The target is the bacterial GlcG protein.

Target sequence: MKSIALKTALSIAEAGLSHAEKSGFKPMAVVVVDDGGRLVAFMRGDGASPGRFELALAKANGCVMLGVGGRALAALNASNPGVVTAAGNAFGGKLFPAPGGVLLRDGQGAIIGAVGVSGDTPDNDEAAAIAGIRAAGIDFQP

Starting minibinder sequence: MTIAEELRAAFSSDPPRFRRLHRRLLSPEGSQYTPAELEAAFELLAEYREDPPEAVDRSVLAPR

Backbone model:
Amino acid sequence: MKSIALKTALSIAEAGLSHAEKSGFKPMAVVVVDDGGRLVAFMRGDGASPGRFELALAKANGCVMLGVGGRALAALNASNPGVVTAAGNAFGGKLFPAPGGVLLRDGQGAIIGAVGVSGDTPDNDEAAAIAGIRAAGIDFQP
Amino acid sequence: MTIAEELRAAFSSDPPRFRRLHRRLLSPEGSQYTPAELEAAFELLAEYREDPPEAVDRSVLAPR
């Protein structure tokens, strides 16, 4: 099985929230999904506003389902919003085209899951995600 | 043939074509398709990601 393991997913989420706290970012939610978009781990920082889970999940799921990172999805949404709208409809609303969704890949480039972060600016969401992933030593694509 | 039918036909038998069609959906050329065509194609991609057909190389779903 090539999907992300629970222990690794928890370590990513924990390290991402730790980075956000140390960096003075707003409280965040971190979601990790497997290679089929199924929820593996969720951590909500104290004080994260309502809806951060849904946004983080939508960022992560959209990345896995389309095979691209959230930054690439944001660019796609800017140039061709009709395609992103159609994808979002197909995914039952679980797509949010913004930085803060990051693909996870193994050493051969296979998608093993994605991380979604919501709580601060999209750039800061992405920074928290990447910090968590780097701490776990996983290849990633923003 | 619809883009969803082309994707389904190519998935196991012609992985390079599947990847090209997938990339087309995510490119400016994706605007050639109707909303219904796009939704059907993305529903198929989601289905394959969630529950891929047996004995198929999952790397087909991971364009680079």
């Amino acid at each position: 099985m090539k999907s992300i393991a629970l222990k690794t997913a928890l370590s990513i989420a924990e390290a991402g929230l730790s980075h956000a706290e140390k960096s003075g970012f707003k409280p965040m939610a971190v979601v990790v999904v497997d290679d089929g978009g199924r929820l593996v781990a969720f951590m909500r920082g104290d004080g994260a506003s309502p809806g951060r889970f849904e946004l983080a999940l939508a960022k992560a799921n959209g990345c896995v389902m389309l095979g691209v990172g959230g930054r690439a999805l944001a660019a796609l949404n800017a140039s061709n919003p009709g395609v992103v709208t159609a994808a979002g409809n197909a995914f039952g609303g679980k797509l949010f085209p913004a930085p803060g969704g990051v693909l996870l890949r193994d050493g051969q480039g296979a998608i093993i899951g994605a991380v979604g972060v919501s709580g601060d600016t999209p750039d800061n969401d992405e920074a928290a995600a990447i910090a968590g992933i780097r701490a776990a030593g996983i290849d990633f694509q923003p | 043939m619809t883009i969803a039918e082309e994707l389904r036909a190519a998935f196991s038998s012609d992985p390079p074509r599947f990847r090209r069609l997938h990339r087309r959906l995510l490119s400016p050329e994706g605007s050639q398709y109707t909303p219904a065509e796009l939704e059907a194609a993305f529903e198929l991609l989601a289905e394959y990601r969630e529950d891929p057909p047996e004995a198929v190389d999952r790397s087909v779903l991971a364009p680079r």

All structures and effects described here are model predictions, and none has been tested by experiment.

The E50H mutant is predicted to bind less tightly than the parent sequence, meaning the best design so far. In the parent, E50 of binder helix 4 lies against target M65 and hydrogen-bonds through its backbone to target R38. The mutant cannot be placed on the target with confidence, so the cause is unclear, and glutamate stays.

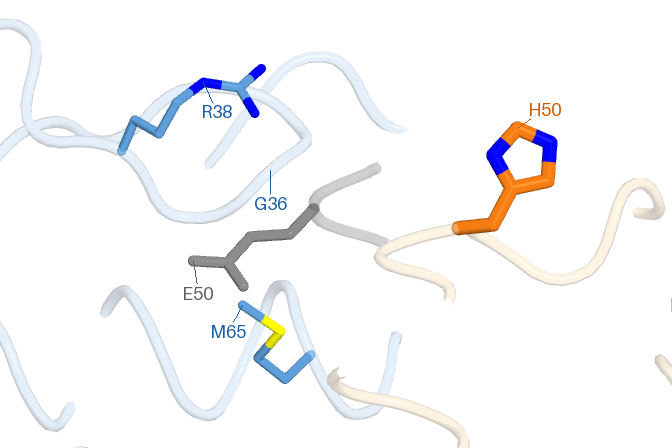
E50H laid onto the parent's pose near target G36, R38 and M65, with the old side chain gray, the new one orange and target residues blue. Here and below, any dashes link polar atoms that lie close in one sampled model; a bond that most other predictions lack is treated as absent in the text.

R8L likely disfavors complex formation, and by a wide margin. R8, in binder helix 1, has no stable contact with the target, and the mutant has no reliable binding mode. The contacts do not explain the loss, and the mutation is dropped.

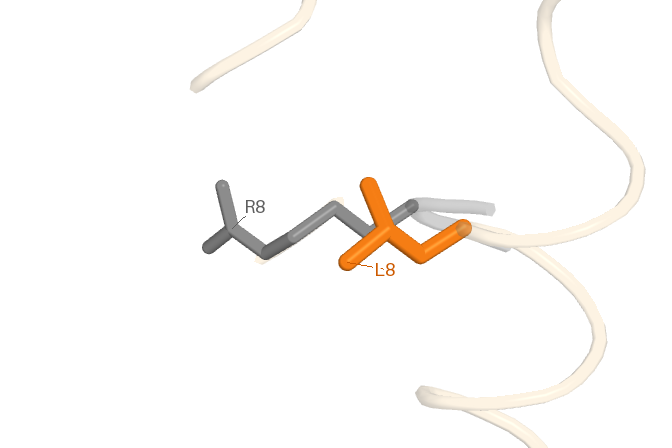
R8L, with no target residue close enough to be drawn.

With E39W in place, the target is expected to be engaged far worse than by the parent sequence. E39 in helix 4 rests on target A86 and N89 and hydrogen-bonds to the latter. Tryptophan may be too bulky here, though the mutant's placement is too uncertain to tell. E39 is retained.

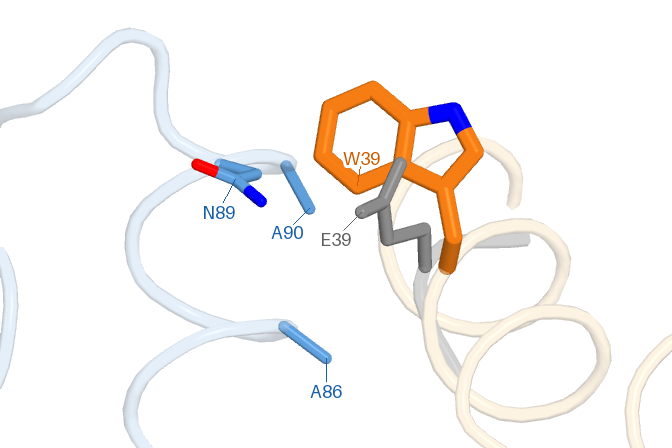
E39W laid onto the parent's pose, with target A86, N89 and A90.

Predicted binding deteriorates sharply after I3L/H22R. I3 in helix 1 makes no lasting target contact, while H22 in helix 2 hydrogen-bonds to the backbone of target L66. The double mutant yields no dependable complex, and neither mutation can be blamed alone. Both are discarded.

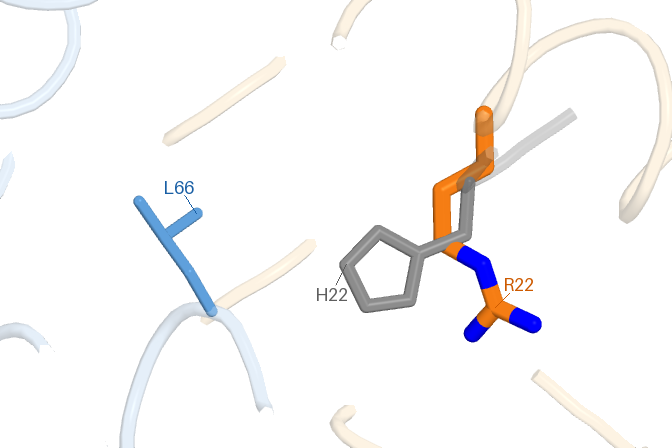
H22R beside target L66.

Introducing R49E greatly lowers the binder's computed affinity. R49 in helix 4 stretches across target D35, G36, V64 and M65 and hydrogen-bonds to the V64 backbone. The mutant finds no convincing position, plausibly because glutamate is shorter and brings a negative charge toward target D35. Arginine stays.

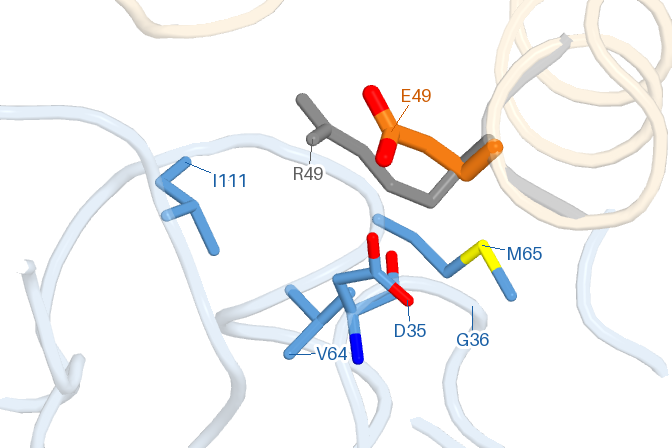
R49E laid onto the parent's pose, with target D35, G36, V64, M65 and I111.

The E43R mutant is predicted to bind far more tightly than the parent sequence. Both side chains at this helix 4 position sit against target A90. Nearby, binder E39 shifts from target A86 to A90 and gives up its hydrogen bond to target N89. These small changes hardly account for the gain, which may instead reflect the reversal of charge. E43R is carried forward.

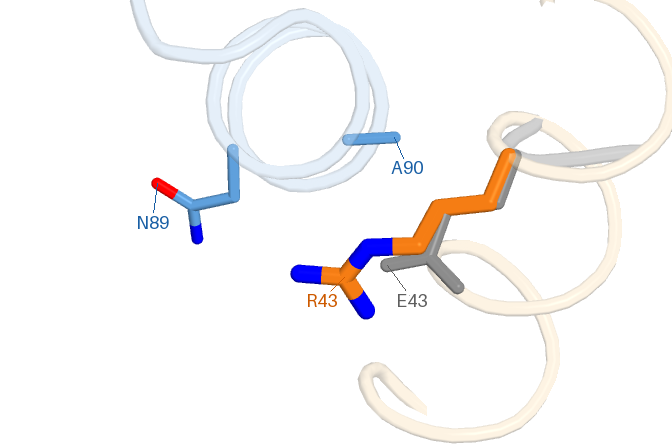
E43R beside target N89 and A90.

H22D likely leaves complex formation about unchanged. In the new parent, H22 only grazes target L66, and aspartate makes no stable contact. Binder L26 picks up target L66, and binder A46 replaces E50 against target M65. Position 22 appears to contribute little in this background, and the mutation is not kept.

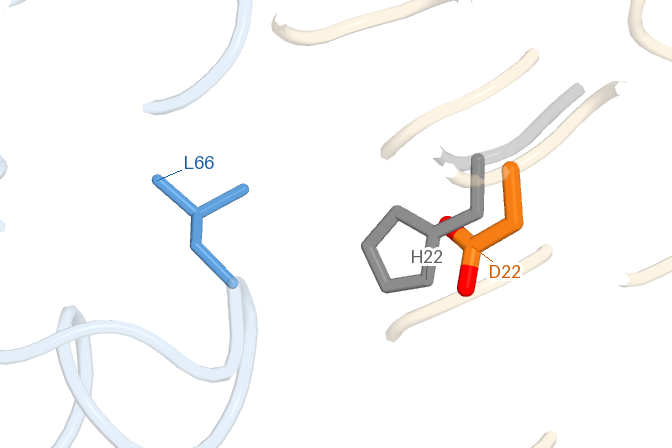
H22D beside target L66.

With H22I in place, the target is engaged about as well as by the parent sequence in the model. Isoleucine also lacks a lasting contact, while binder R49 gains a hydrogen bond to the backbone of target M65. That both an acidic and a hydrophobic residue are tolerated suggests a peripheral position. Histidine remains.

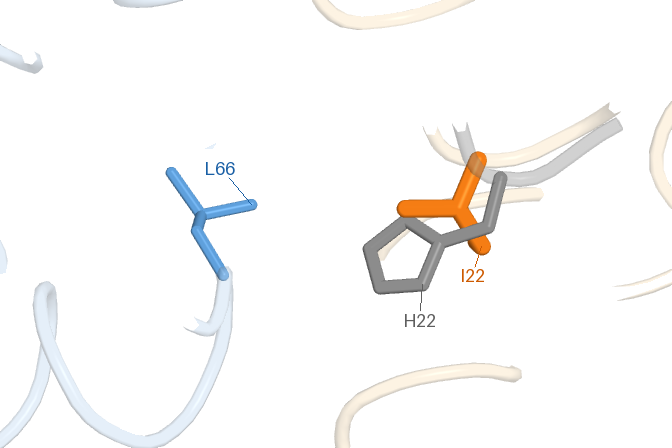
H22I beside target L66.

Modelled binding falls steeply after R49Y. The parent's arginine covers target D35, G36, V64 and M65, whereas the mutant cannot be reliably positioned. Taken with R49E, this suggests that the site prefers a long, flexible, positive side chain and that bulk is no substitute. The mutation is rejected.

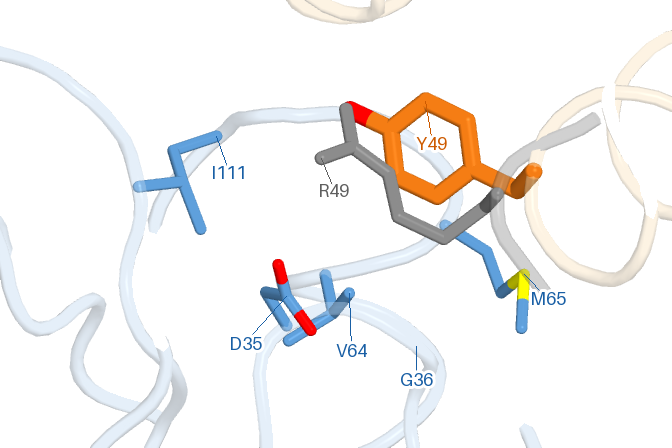
R49Y among target D35, G36, V64, M65 and I111.

Introducing L25W/R58N lowers predicted affinity by a large amount. L25 in helix 2 just brushes target V83, and R58 in the binder's C-terminal loop forms a salt bridge with target D35. Asparagine cannot keep that charge pair, and tryptophan might crowd the interface, but the modelled complex is uncertain and the two effects cannot be separated. Neither mutation is kept.

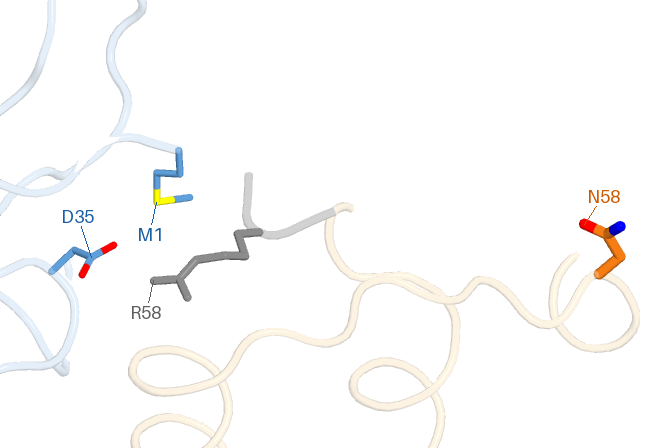
R58N laid onto the parent's pose, with target M1 and D35.

R43D likely disfavors complex formation strongly. R43 lies against target A90, while the aspartate mutant has no well-defined binding mode. Both acidic residues fare much worse than arginine here, which supports a charge effect even though no salt bridge from R43 is seen. Arginine is retained.

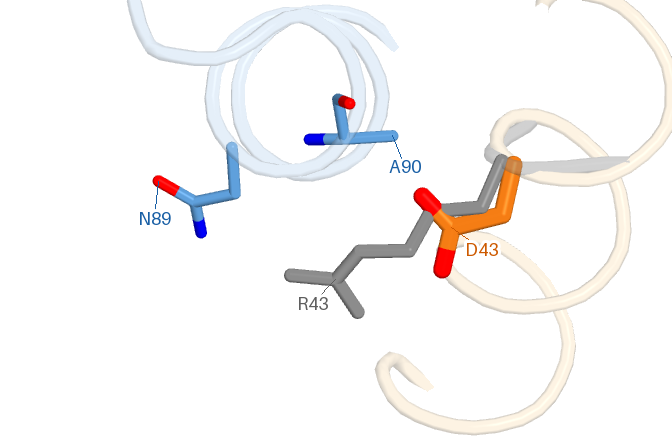
R43D beside target N89 and A90.

With E39D/R49K in place, the target is predicted to be engaged worse than by the parent sequence. Each mutation preserves charge but shortens a helix 4 side chain. Where E39 rests on target N89 and A90, D39 only skims A90. K49 keeps target V64 and M65 and hydrogen-bonds to the V64 backbone, but misses the D35 and G36 that arginine covers. Reach seems to matter at one or both positions, and the pair is dropped.

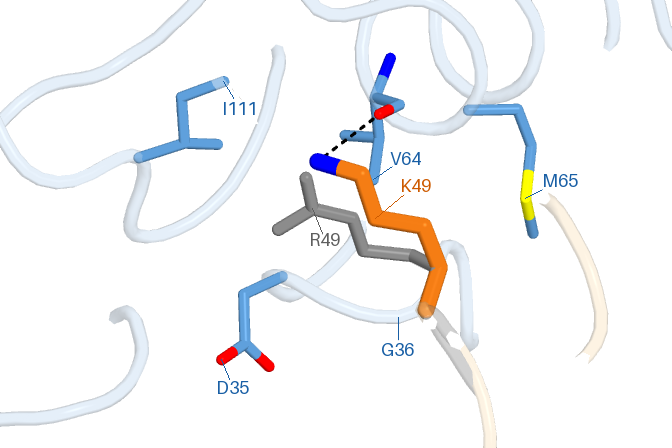
R49K among target D35, G36, V64, M65 and I111.

Computed binding remains comparable after G30S. G30 in helix 3 makes only glancing contact with target N80 and V83, and serine adds a hydrogen bond to N80. The new bond may do little more than replace bonds to water. The parent sequence is unchanged.

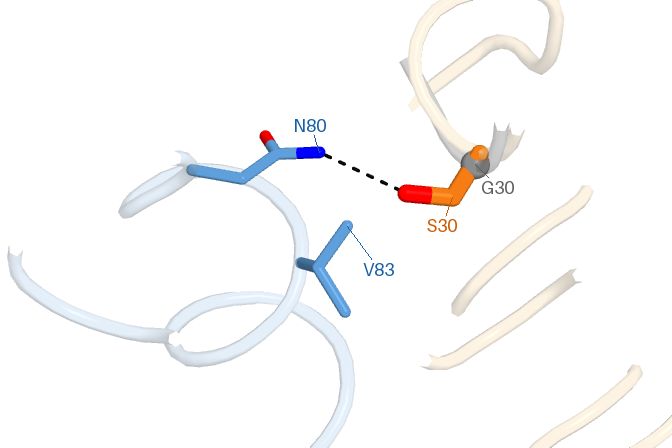
G30S beside target N80 and V83.

Introducing A62D raises the binder's predicted affinity. A62 in the C-terminal loop sits against target I111. Aspartate keeps that contact and adds a salt bridge to target R105, against which binder R64 now also settles. Adding a complementary charge without giving up packing probably explains the gain. A62D joins E43R in the parent sequence.

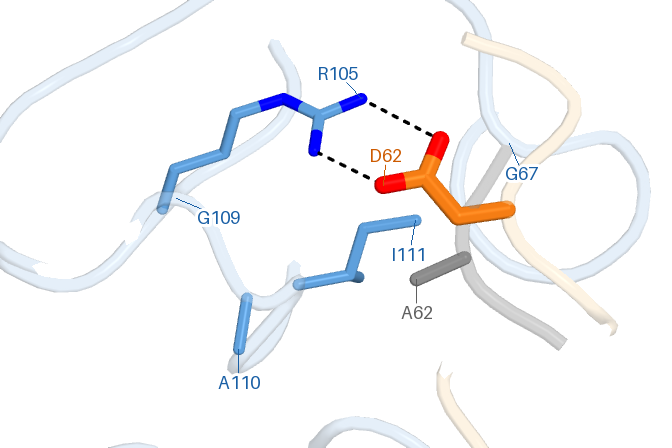
A62D among target G67, R105, G109, A110 and I111.

The L38F mutant is expected to bind less tightly than the parent sequence. Leucine and phenylalanine at this helix 4 position both meet target V83 and A86, and binder R43 even gains a hydrogen bond to the backbone of target N89. The contacts do not explain the loss, though a rigid ring may fit these small side chains less well. Leucine stays.

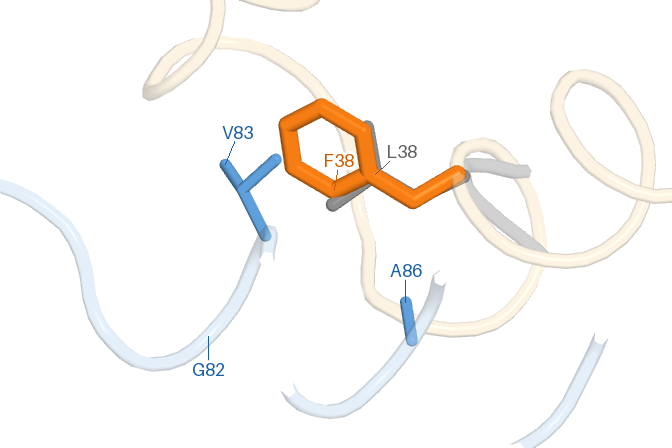
L38F beside target G82, V83 and A86.

L26S likely disfavors complex formation. L26 in helix 2 lightly touches target L66, V68 and L76, of which serine reaches only L76. Binder R49 gains a hydrogen bond to the backbone of target M65 but leaves target D35, binder E50 leaves M65, and binder R58 loses its salt bridge to D35. Even light hydrophobic contact may therefore help seat the whole binder. The mutation is discarded.

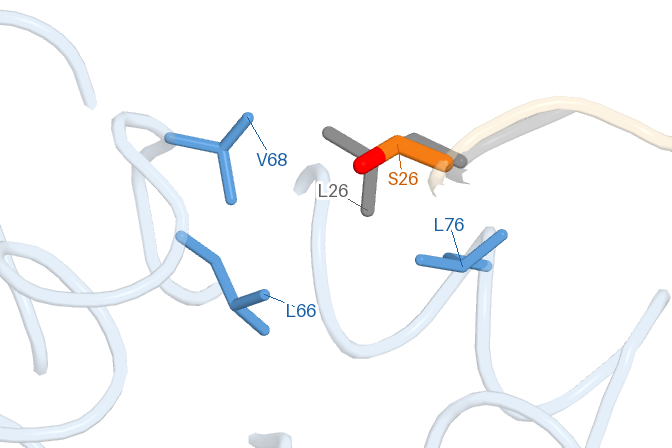
L26S beside target L66, V68 and L76.

With L45R in place, modelled engagement of the target is far worse than for the parent sequence. L45 in helix 4 grazes target M65, and arginine grazes both V64 and M65. Binder L26 closes onto target L76, but binder R49 loses target D35, and binder E50 loses both target R38 and M65. A long, charged side chain beside this nonpolar patch appears to unsettle its neighbours. L45 is retained.

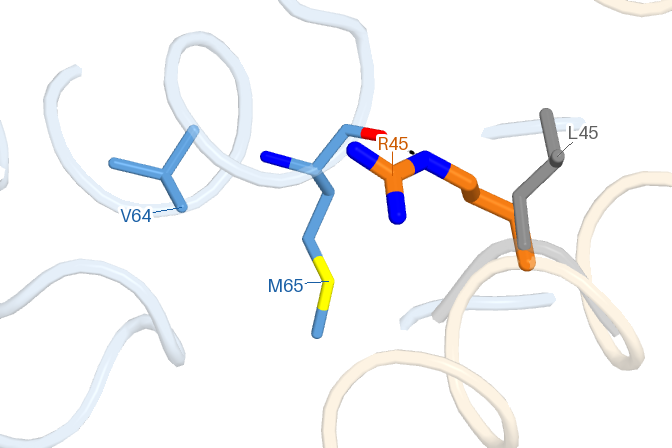
L45R beside target V64 and M65.

Predicted binding improves after F11V/E50R. Position 11 in helix 1 has no stable target contact with either residue. R50 keeps the backbone hydrogen bond to target R38 and the contact with target M65, while approaching the like charge of target K94. Nothing in these contacts explains the gain, and neither mutation can be credited alone. Both are carried forward.

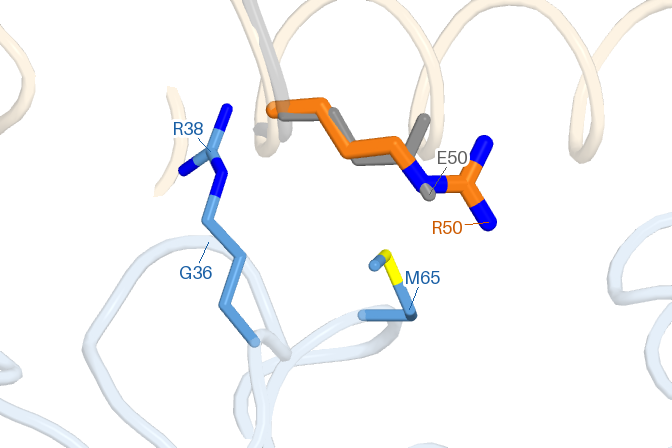
E50R beside target G36, R38 and M65.

The best design overall is F11V/E43R/E50R/A62D, which has a confidently modelled interface and is predicted to bind far better than the starting sequence.

Final sequence: MTIAEELRAAVSSDPPRFRRLHRRLLSPEGSQYTPAELEAAFRLLAEYRRDPPEAVDRSVLDPR

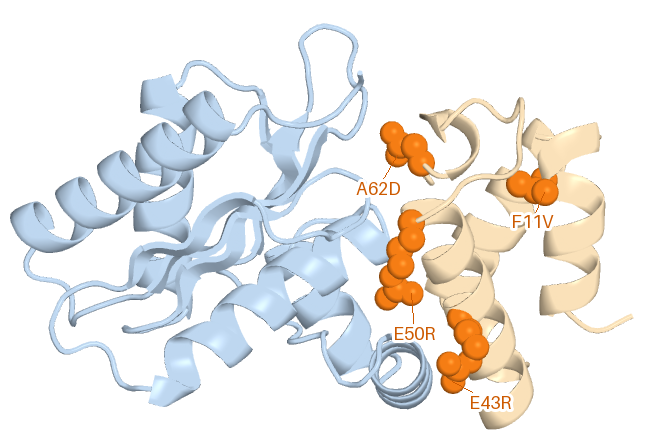
The whole final complex, with the target pale blue, the binder pale orange and the side chains of F11V/E43R/E50R/A62D as orange spheres.

The predictions favor a binder that lays helix 4 across a largely nonpolar surface of GlcG. Binder F42 covers target L66, V83, A86, A87 and F91, and binder A46 meets F91, although neither position is varied here. Leucine is preferred to phenylalanine at binder position 38, to arginine at 45 and to serine at 26, even though the last two touch the target only lightly.

Around this core, the predictions favor charged side chains of suitable length. Binder R49 spans target D35, G36, V64 and M65, binder E39 reaches target N89 and A90, and arginine far outperforms the acids at binder position 43. In the C-terminal loop, binder D62 pairs with target R105 and binder R58 with target D35. Arginine at binder position 50 is supported only together with V11, while positions 22 and 30 tolerate the single mutations tried.

The changes to avoid, on these predictions, are acidic residues at binder positions 43 and 49, tryptophan at 39, tyrosine at 49, histidine at 50, and shortening 39 and 49 together. Binder R8 is also best kept, since a residue with no stable target contact can still matter to predicted binding.